# Minibinder design against a rubrerythrin diiron-binding domain

The target was a bacterial rubrerythrin diiron-binding domain-containing protein.

Target sequence: MDIYEFAMQMEKDGENYYRDLAQKVDNKGLKNILSFLADAEVKHHDILKKMKDNEKTQLSETKILSDVKNVFEKMKEENDTSGADTSQIELYKDALEIEKKNHEFFLEKAEEVEDQAQKEILLKLADEEESHCTILENIINFVSQPDSWLEDAEWYHLEGN

Starting binder sequence: ESYRQLLERILRRGGTRSQLDSAFWYAEAYDEEVADRDDEEARRIRREAEELARLAEEIRAAQ

Co-folded model of the target and the binder:
Amino acid sequence: MDIYEFAMQMEKDGENYYRDLAQKVDNKGLKNILSFLADAEVKHHDILKKMKDNEKTQLSETKILSDVKNVFEKMKEENDTSGADTSQIELYKDALEIEKKNHEFFLEKAEEVEDQAQKEILLKLADEEESHCTILENIINFVSQPDSWLEDAEWYHLEGN
Amino acid sequence: ESYRQLLERILRRGGTRSQLDSAFWYAEAYDEEVADRDDEEARRIRREAEELARLAEEIRAAQ
Repeated sequence: MDIYEFAMQMEKDGENYYRDLAQKVDNKGLKNILSFLADAEVKHHDILKKMKDNEKTQLSETKILSDVKNVFEKMKEENDTSGADTSQIELYKDALEIEKKNHEFFLEKAEEVEDQAQKEILLKLADEEESHCTILENIINFVSQPDSWLEDAEWYHLEGN
Repeated sequence: ESYRQLLERILRRGGTRSQLDSAFWYAEAYDEEVADRDDEEARRIRREAEELARLAEEIRAAQ
């Protein structure tokens, strides 16, 4: 089995996982964030497919962190803590572990490929998986302590990239 | 924790149809990865792939 088929399946699983979570969440802001994550996985899958087929491709700069930051800022302006619920926290923690595995996978494969253009794309994919980890950590903090989270400036670490 | 072990934990928490389909895909992929090996690690991976497939089938049958 080649590494691109495995990676494509991982990204497809991630999309499905985030879309399933978005259906379970009652907070519109969290639904939007989860949909952004799902859409990012689709982009990753399509890029990996082109790499597998030896098609010329590139990964455009992501703005997912800024998009998520904007959602959290709107939630703060509206004082929206609706649907902040610890009953699903383990689902977010499992997603975080998946993203950590994906990040490690892309770093490992970037070291193994000799094609410099493919190596650069794999490294960018690893960076995006790390951004997904940051997003999930903020979601976990929000659902754990929504009032405290809205007042804590440190959650603004979504400004990277 | 291996990616396969993580998948088992996720399935035990609740198996959606897509998660079940993925589990069967990974079980076959892992078994194929070690198909030509017979060392202890390969035998462990086969056992774990079989366990993943059995768990997915058990959850599917209960739905």

The structures and binding changes described here were computed, not observed in experiments.

## 1. Y3→F and L7→R

Together, Y3→F and L7→R were a large predicted loss for binding. In the binder's first helix, Y3 had rested against target M10 and K101, while L7 had no consistent contact. The mutations removed a hydroxyl and added a charge. The variant could not be placed reliably on the target, and neither mutation could be singled out.

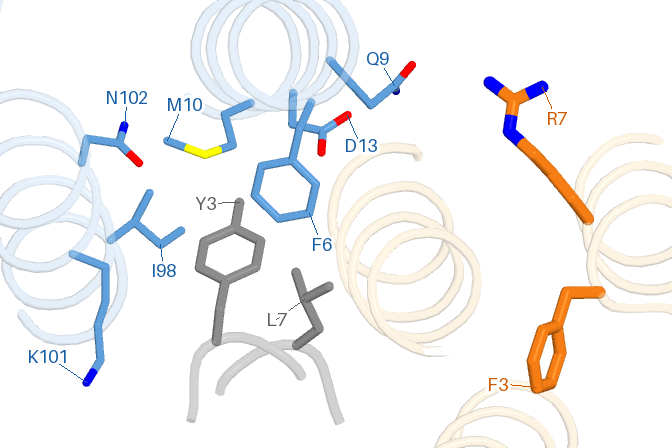
Y3→F and L7→R overlaid on the earlier pose near target F6, M10 and K101, with old side chains gray, new ones orange and target residues blue. Only one of the repeated predictions is pictured each time, with dashes for its possible hydrogen bonds; the text counts only contacts that most of the models share.

## 2. Y3→F and W25→P

The Y3→F, W25→P variant lost much of its predicted affinity. W25, in the binder's second helix, had covered target M1, E5, F6 and Q9. Proline lacks that broad ring and disrupts helices, which may explain why no dependable complex emerged, though Y3→F could also have contributed.

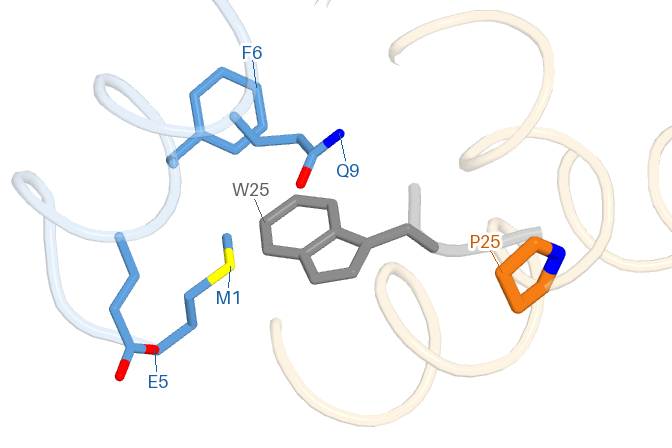
W25→P overlaid on the earlier pose beside target M1, E5, F6 and Q9.

## 3. R9→Y and I10→V

With R9→Y and I10→V, the binder was predicted to hold the target far more loosely. In its first helix, R9 had formed a salt bridge with target D94, and I10 had touched target Y17, D94 and I98. The new binding mode was uncertain. Tyrosine cannot supply the positive charge, a plausible cause that this pair did not isolate.

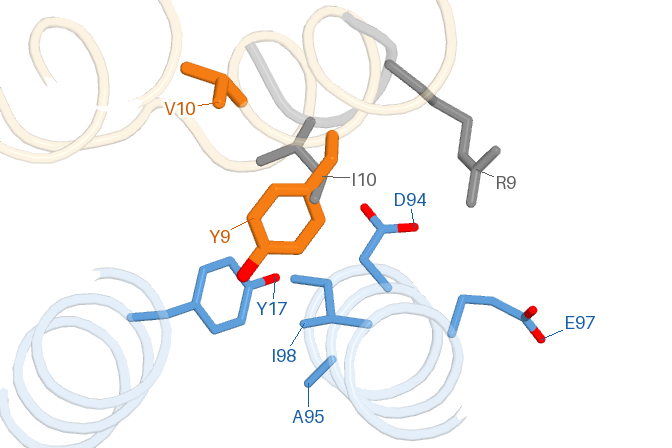
R9→Y and I10→V overlaid on the earlier pose near target Y17, D94 and I98.

## 4. L6→K and W25→M

After L6→K and W25→M, the modelled association deteriorated sharply, leaving no trustworthy pose. Binder L6 had lain against target E97 and I98, where lysine may have brought charge too near a hydrophobic side chain. Methionine also gave up the flat surface that binder W25 presented to target F6. Either could have mattered.

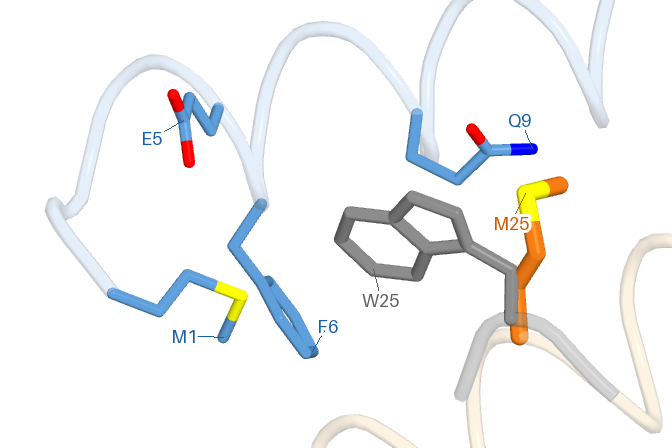
W25→M overlaid on the earlier pose beside target M1, E5, F6 and Q9.

## 5. W25→F

Following W25→F, the binder was expected to bind less tightly than the running best. Phenylalanine kept an aromatic ring, yet the variant had no well-defined placement. This single mutation suggested that the larger indole was needed to span target M1, E5, F6 and Q9.

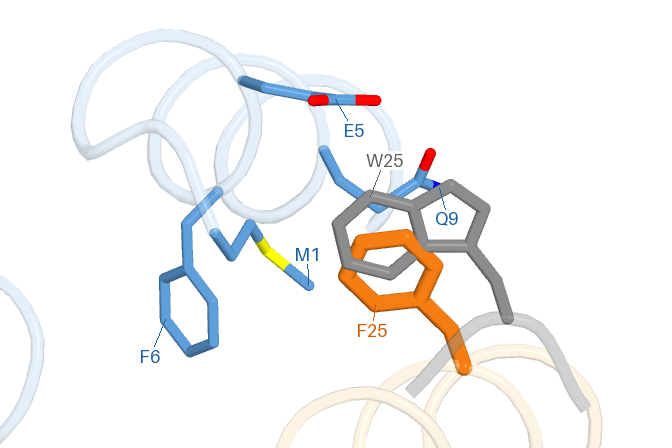
W25→F with target M1, E5, F6 and Q9.

## 6. E1→S

E1→S, placed in the running best, shifted predicted binding very unfavorably. E1, in the loop at the binder's N-terminus, had made a backbone hydrogen bond to target K101. Serine could in principle do the same, so that contact did not explain why the pose became unreliable.

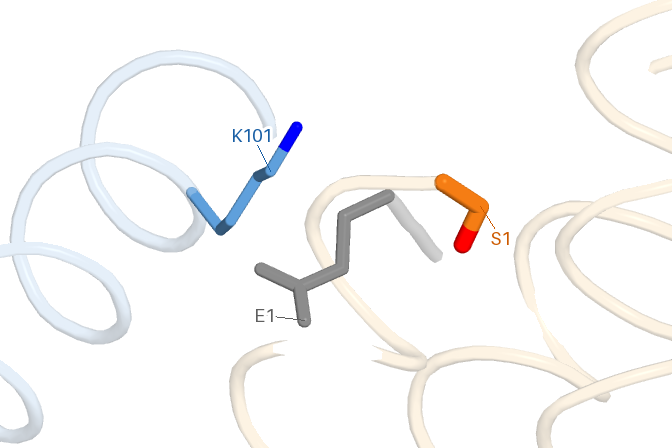
E1→S with target K101.

## 7. Y3→S and Q19→T

Y3→S with Q19→T was a heavy loss for computed binding, and the complex was left uncertain. Serine removed the binder ring that had met target M10 and K101. Q19, in the binder's second helix, had only grazed target Y17, so the missing ring seemed the likelier cause.

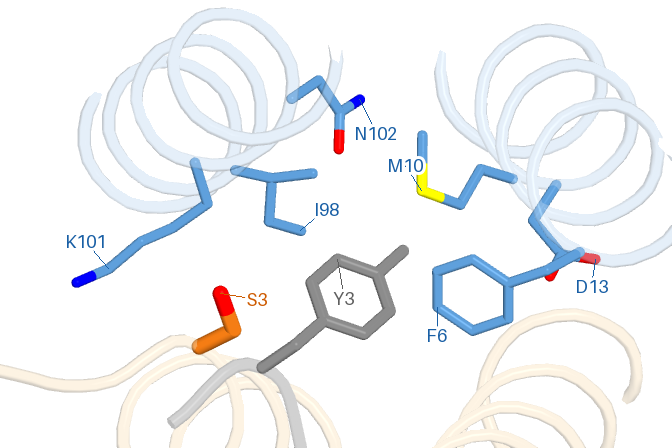
Y3→S among target F6, M10, I98 and K101.

## 8. Y3→F, L7→R and W25→F

The variant carrying Y3→F, L7→R and W25→F lost a great deal of predicted affinity. It combined the mutations of variants 1 and 5, trimming the binder rings facing target M10 and F6, and again gave no credible pose. Neither set of changes rescued the other.

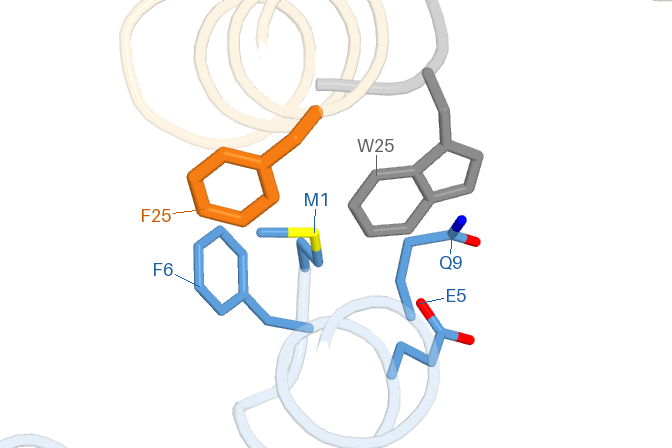
W25→F overlaid on the earlier pose beside target M1, E5, F6 and Q9.

## 9. I10→V and G14→V

With I10→V and G14→V, the binder was predicted to hold the target more tightly, and this became the running best. Binder V10 still met target Y17 and D94 but no longer reached I98. In the binder loop after the first helix, G14 had made no lasting contact, whereas V14 brushed target K24 and L91.

The added hydrophobic surface may have helped, although the mutations were not separated. Valine's acceptance at position 10 also cast more suspicion on R9→Y in variant 3.

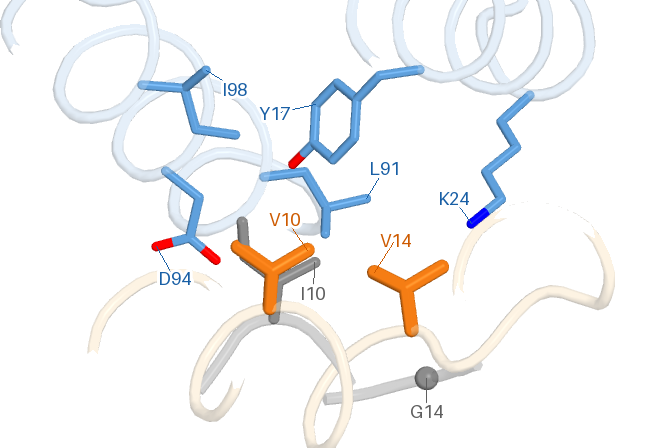
I10→V and G14→V with target Y17, K24, L91, D94 and I98.

## 10. Y3→N

With Y3→N, the modelled association weakened greatly and the binder's position became doubtful. A small polar amide probably could not replace a ring lying against the nonpolar parts of target M10 and K101. This agreed with the serine in variant 7, now without a second mutation.

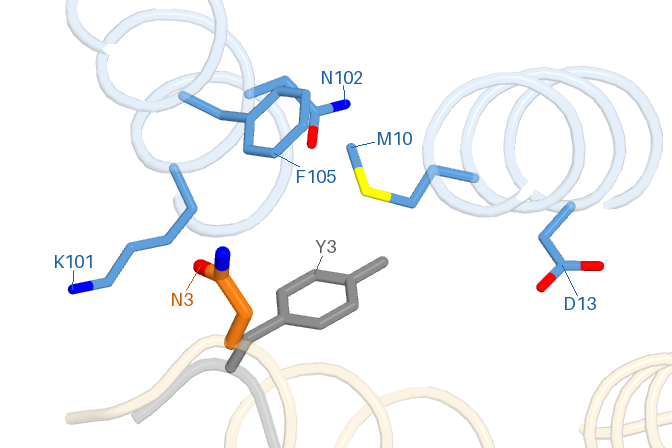
Y3→N near target M10, D13, K101 and F105.

## 11. E1→L

Following E1→L, the binder was expected to bind far less tightly than the running best. Its backbone hydrogen bond to target K101 survived, so the contacts did not account for the drop. Both serine and leucine removed a negative charge near that lysine, hinting at an electrostatic role for binder E1.

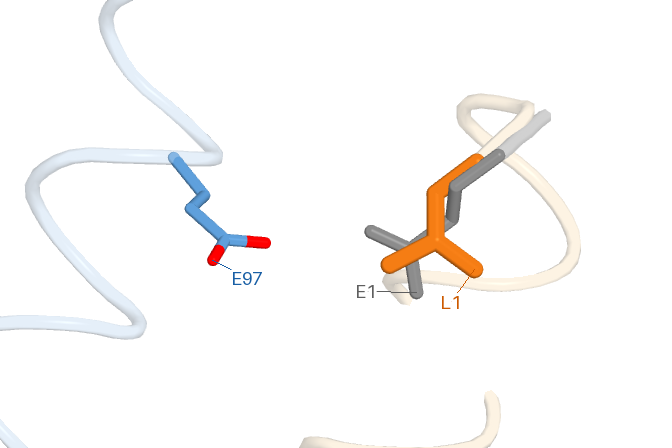
E1→L with target E97.

## 12. E1→H, S18→E and S22→D

E1→H, S18→E and S22→D shifted predicted binding strongly for the worse, with no convincing complex. In the binder's second helix, S18 had touched target N16, and S22 had hydrogen-bonded to target Q9 and D13. The new carboxylates may have been repelled by target D13 and nearby D20. However, replacing binder E1 had already been costly on its own.

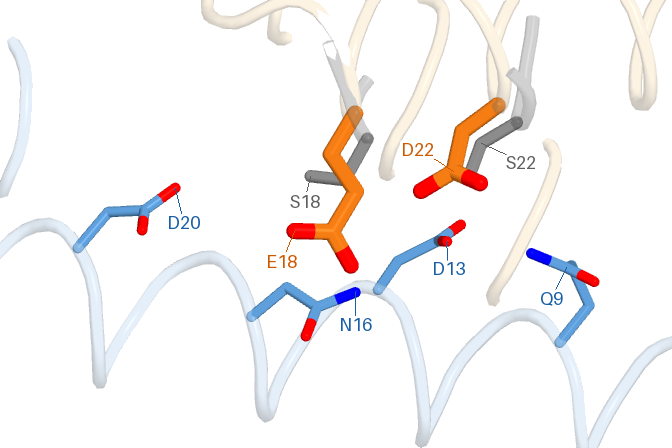
S18→E and S22→D overlaid on the earlier pose near target Q9, D13, N16 and D20.

## 13. S2→D, Y26→N and A29→T

S2→D, Y26→N and A29→T amounted to a major predicted loss for binding. Binder Y26 had nestled against target F6, Q9 and D13 while hydrogen-bonding to D13 and the backbone of M10. Binder A29 had met target M1 and F6, and S2 had skimmed target K101.

The variant's pose was unresolved. Asparagine was probably too short to do the tyrosine's work, though the other mutations may have shared responsibility.

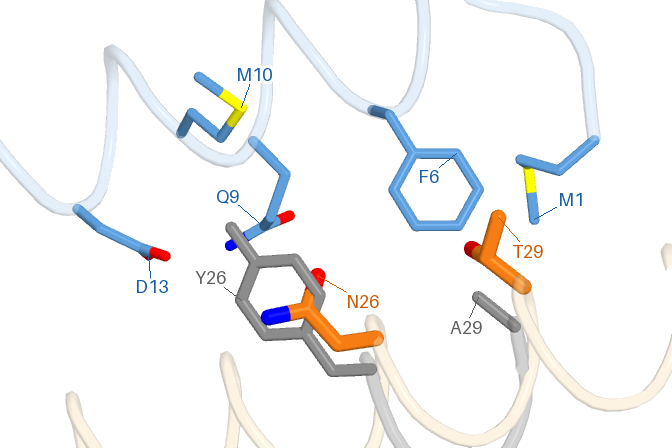
Y26→N and A29→T overlaid on the earlier pose near target M1, F6, Q9, M10 and D13.

## 14. Y30→F

The Y30→F variant gained predicted affinity and became the running best. The ring, in the binder's second helix, stayed against target F6, and elsewhere binder S18 gained a hydrogen bond to target N16. The tyrosine hydroxyl had made no hydrogen bond to the target, so a purely nonpolar ring may have suited this patch better.

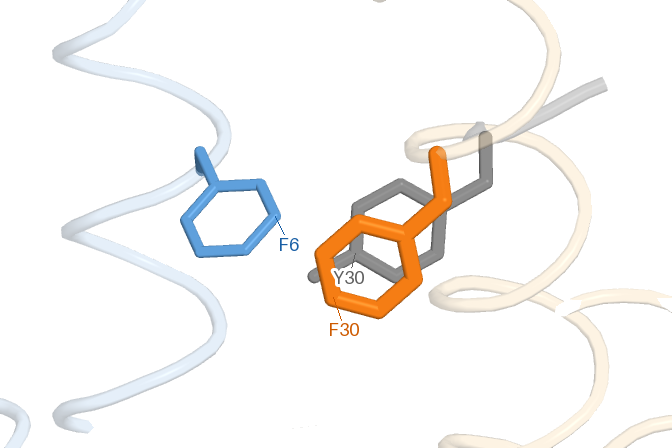
Y30→F with target F6.

## 15. Y3→F, R4→L and D36→G

With Y3→F, R4→L and D36→G, the binder was predicted to hold the target more tightly, and all were carried into the running best. Binder Y3 had by then contacted target F6, M10 and K101; F3 retained F6 and K101. Binder positions 4, in the first helix, and 36, in a loop, had no persistent target contact before or after.

Binder E33 now lay against target M1 and hydrogen-bonded to its backbone, while binder W25 lost its M1 contact and binder S18 its hydrogen bond to target N16. No single mutation could be credited. Y3→F had also appeared in variants 1, 2 and 8, so those losses may have reflected its partners or the earlier background.

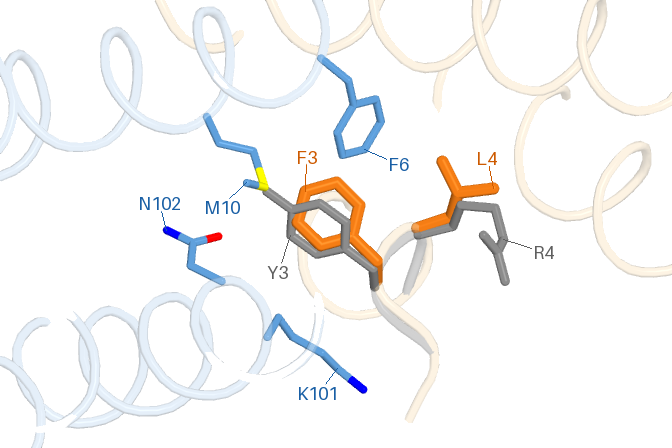
Y3→F and R4→L with target F6, M10, K101 and N102.

## 16. F3→Q, L6→K and F30→I

Under F3→Q, L6→K and F30→I, the modelled association deteriorated severely and no clear pose remained. The binder lost two rings that had met target F6, along with the leucine against target E97 and I98. Reduced hydrophobic contact was a likely cause, consistent with variants 4, 7 and 10, but each mutation's share was unknown.

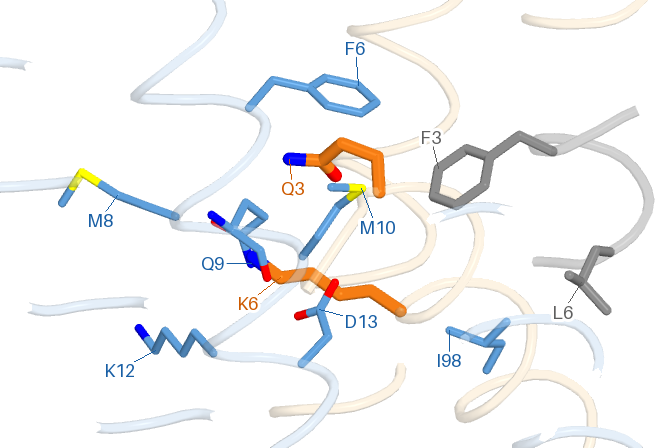
F3→Q and L6→K overlaid on the earlier pose near target F6, M10, D13 and I98.

## The resulting design

Variant 15 was the best overall, carrying Y3→F, R4→L, I10→V, G14→V, Y30→F and D36→G. Its interface was modelled with confidence, and its predicted binding was far better than the starting binder's.

Final binder sequence: ESFLQLLERVLRRVGTRSQLDSAFWYAEAFDEEVAGRDDEEARRIRREAEELARLAEEIRAAQ

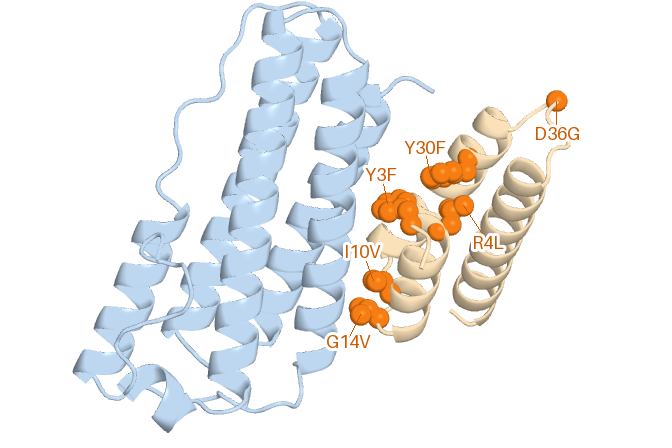
The whole final complex, with the target pale blue, the binder pale orange and side chains that differ from the start as orange spheres.

## What this target wants from a binder

The predictions favored aromatic side chains around target F6: tyrosine or phenylalanine at binder position 3, tryptophan at 25, tyrosine at 26 and phenylalanine at 30. Binder Y26 and S22 supplied hydrogen bonds to target D13, and binder E33 reached the backbone of target M1.

Along the binder's first helix, the favored design had leucine at 6 against target E97 and I98, valine at 10, and arginines at 9 and 13 forming salt bridges with target D94. It also had valine at loop position 14. Glutamate was preferred at binder position 1, though only its backbone was seen to bond to target K101.

The predictions argued most directly against replacing binder E1, shrinking W25 or putting a small polar residue at position 3. Lysine at 6, acids at 18 and 22, and the loss of R9 or Y26 also looked unfavorable, but were tested only alongside other mutations.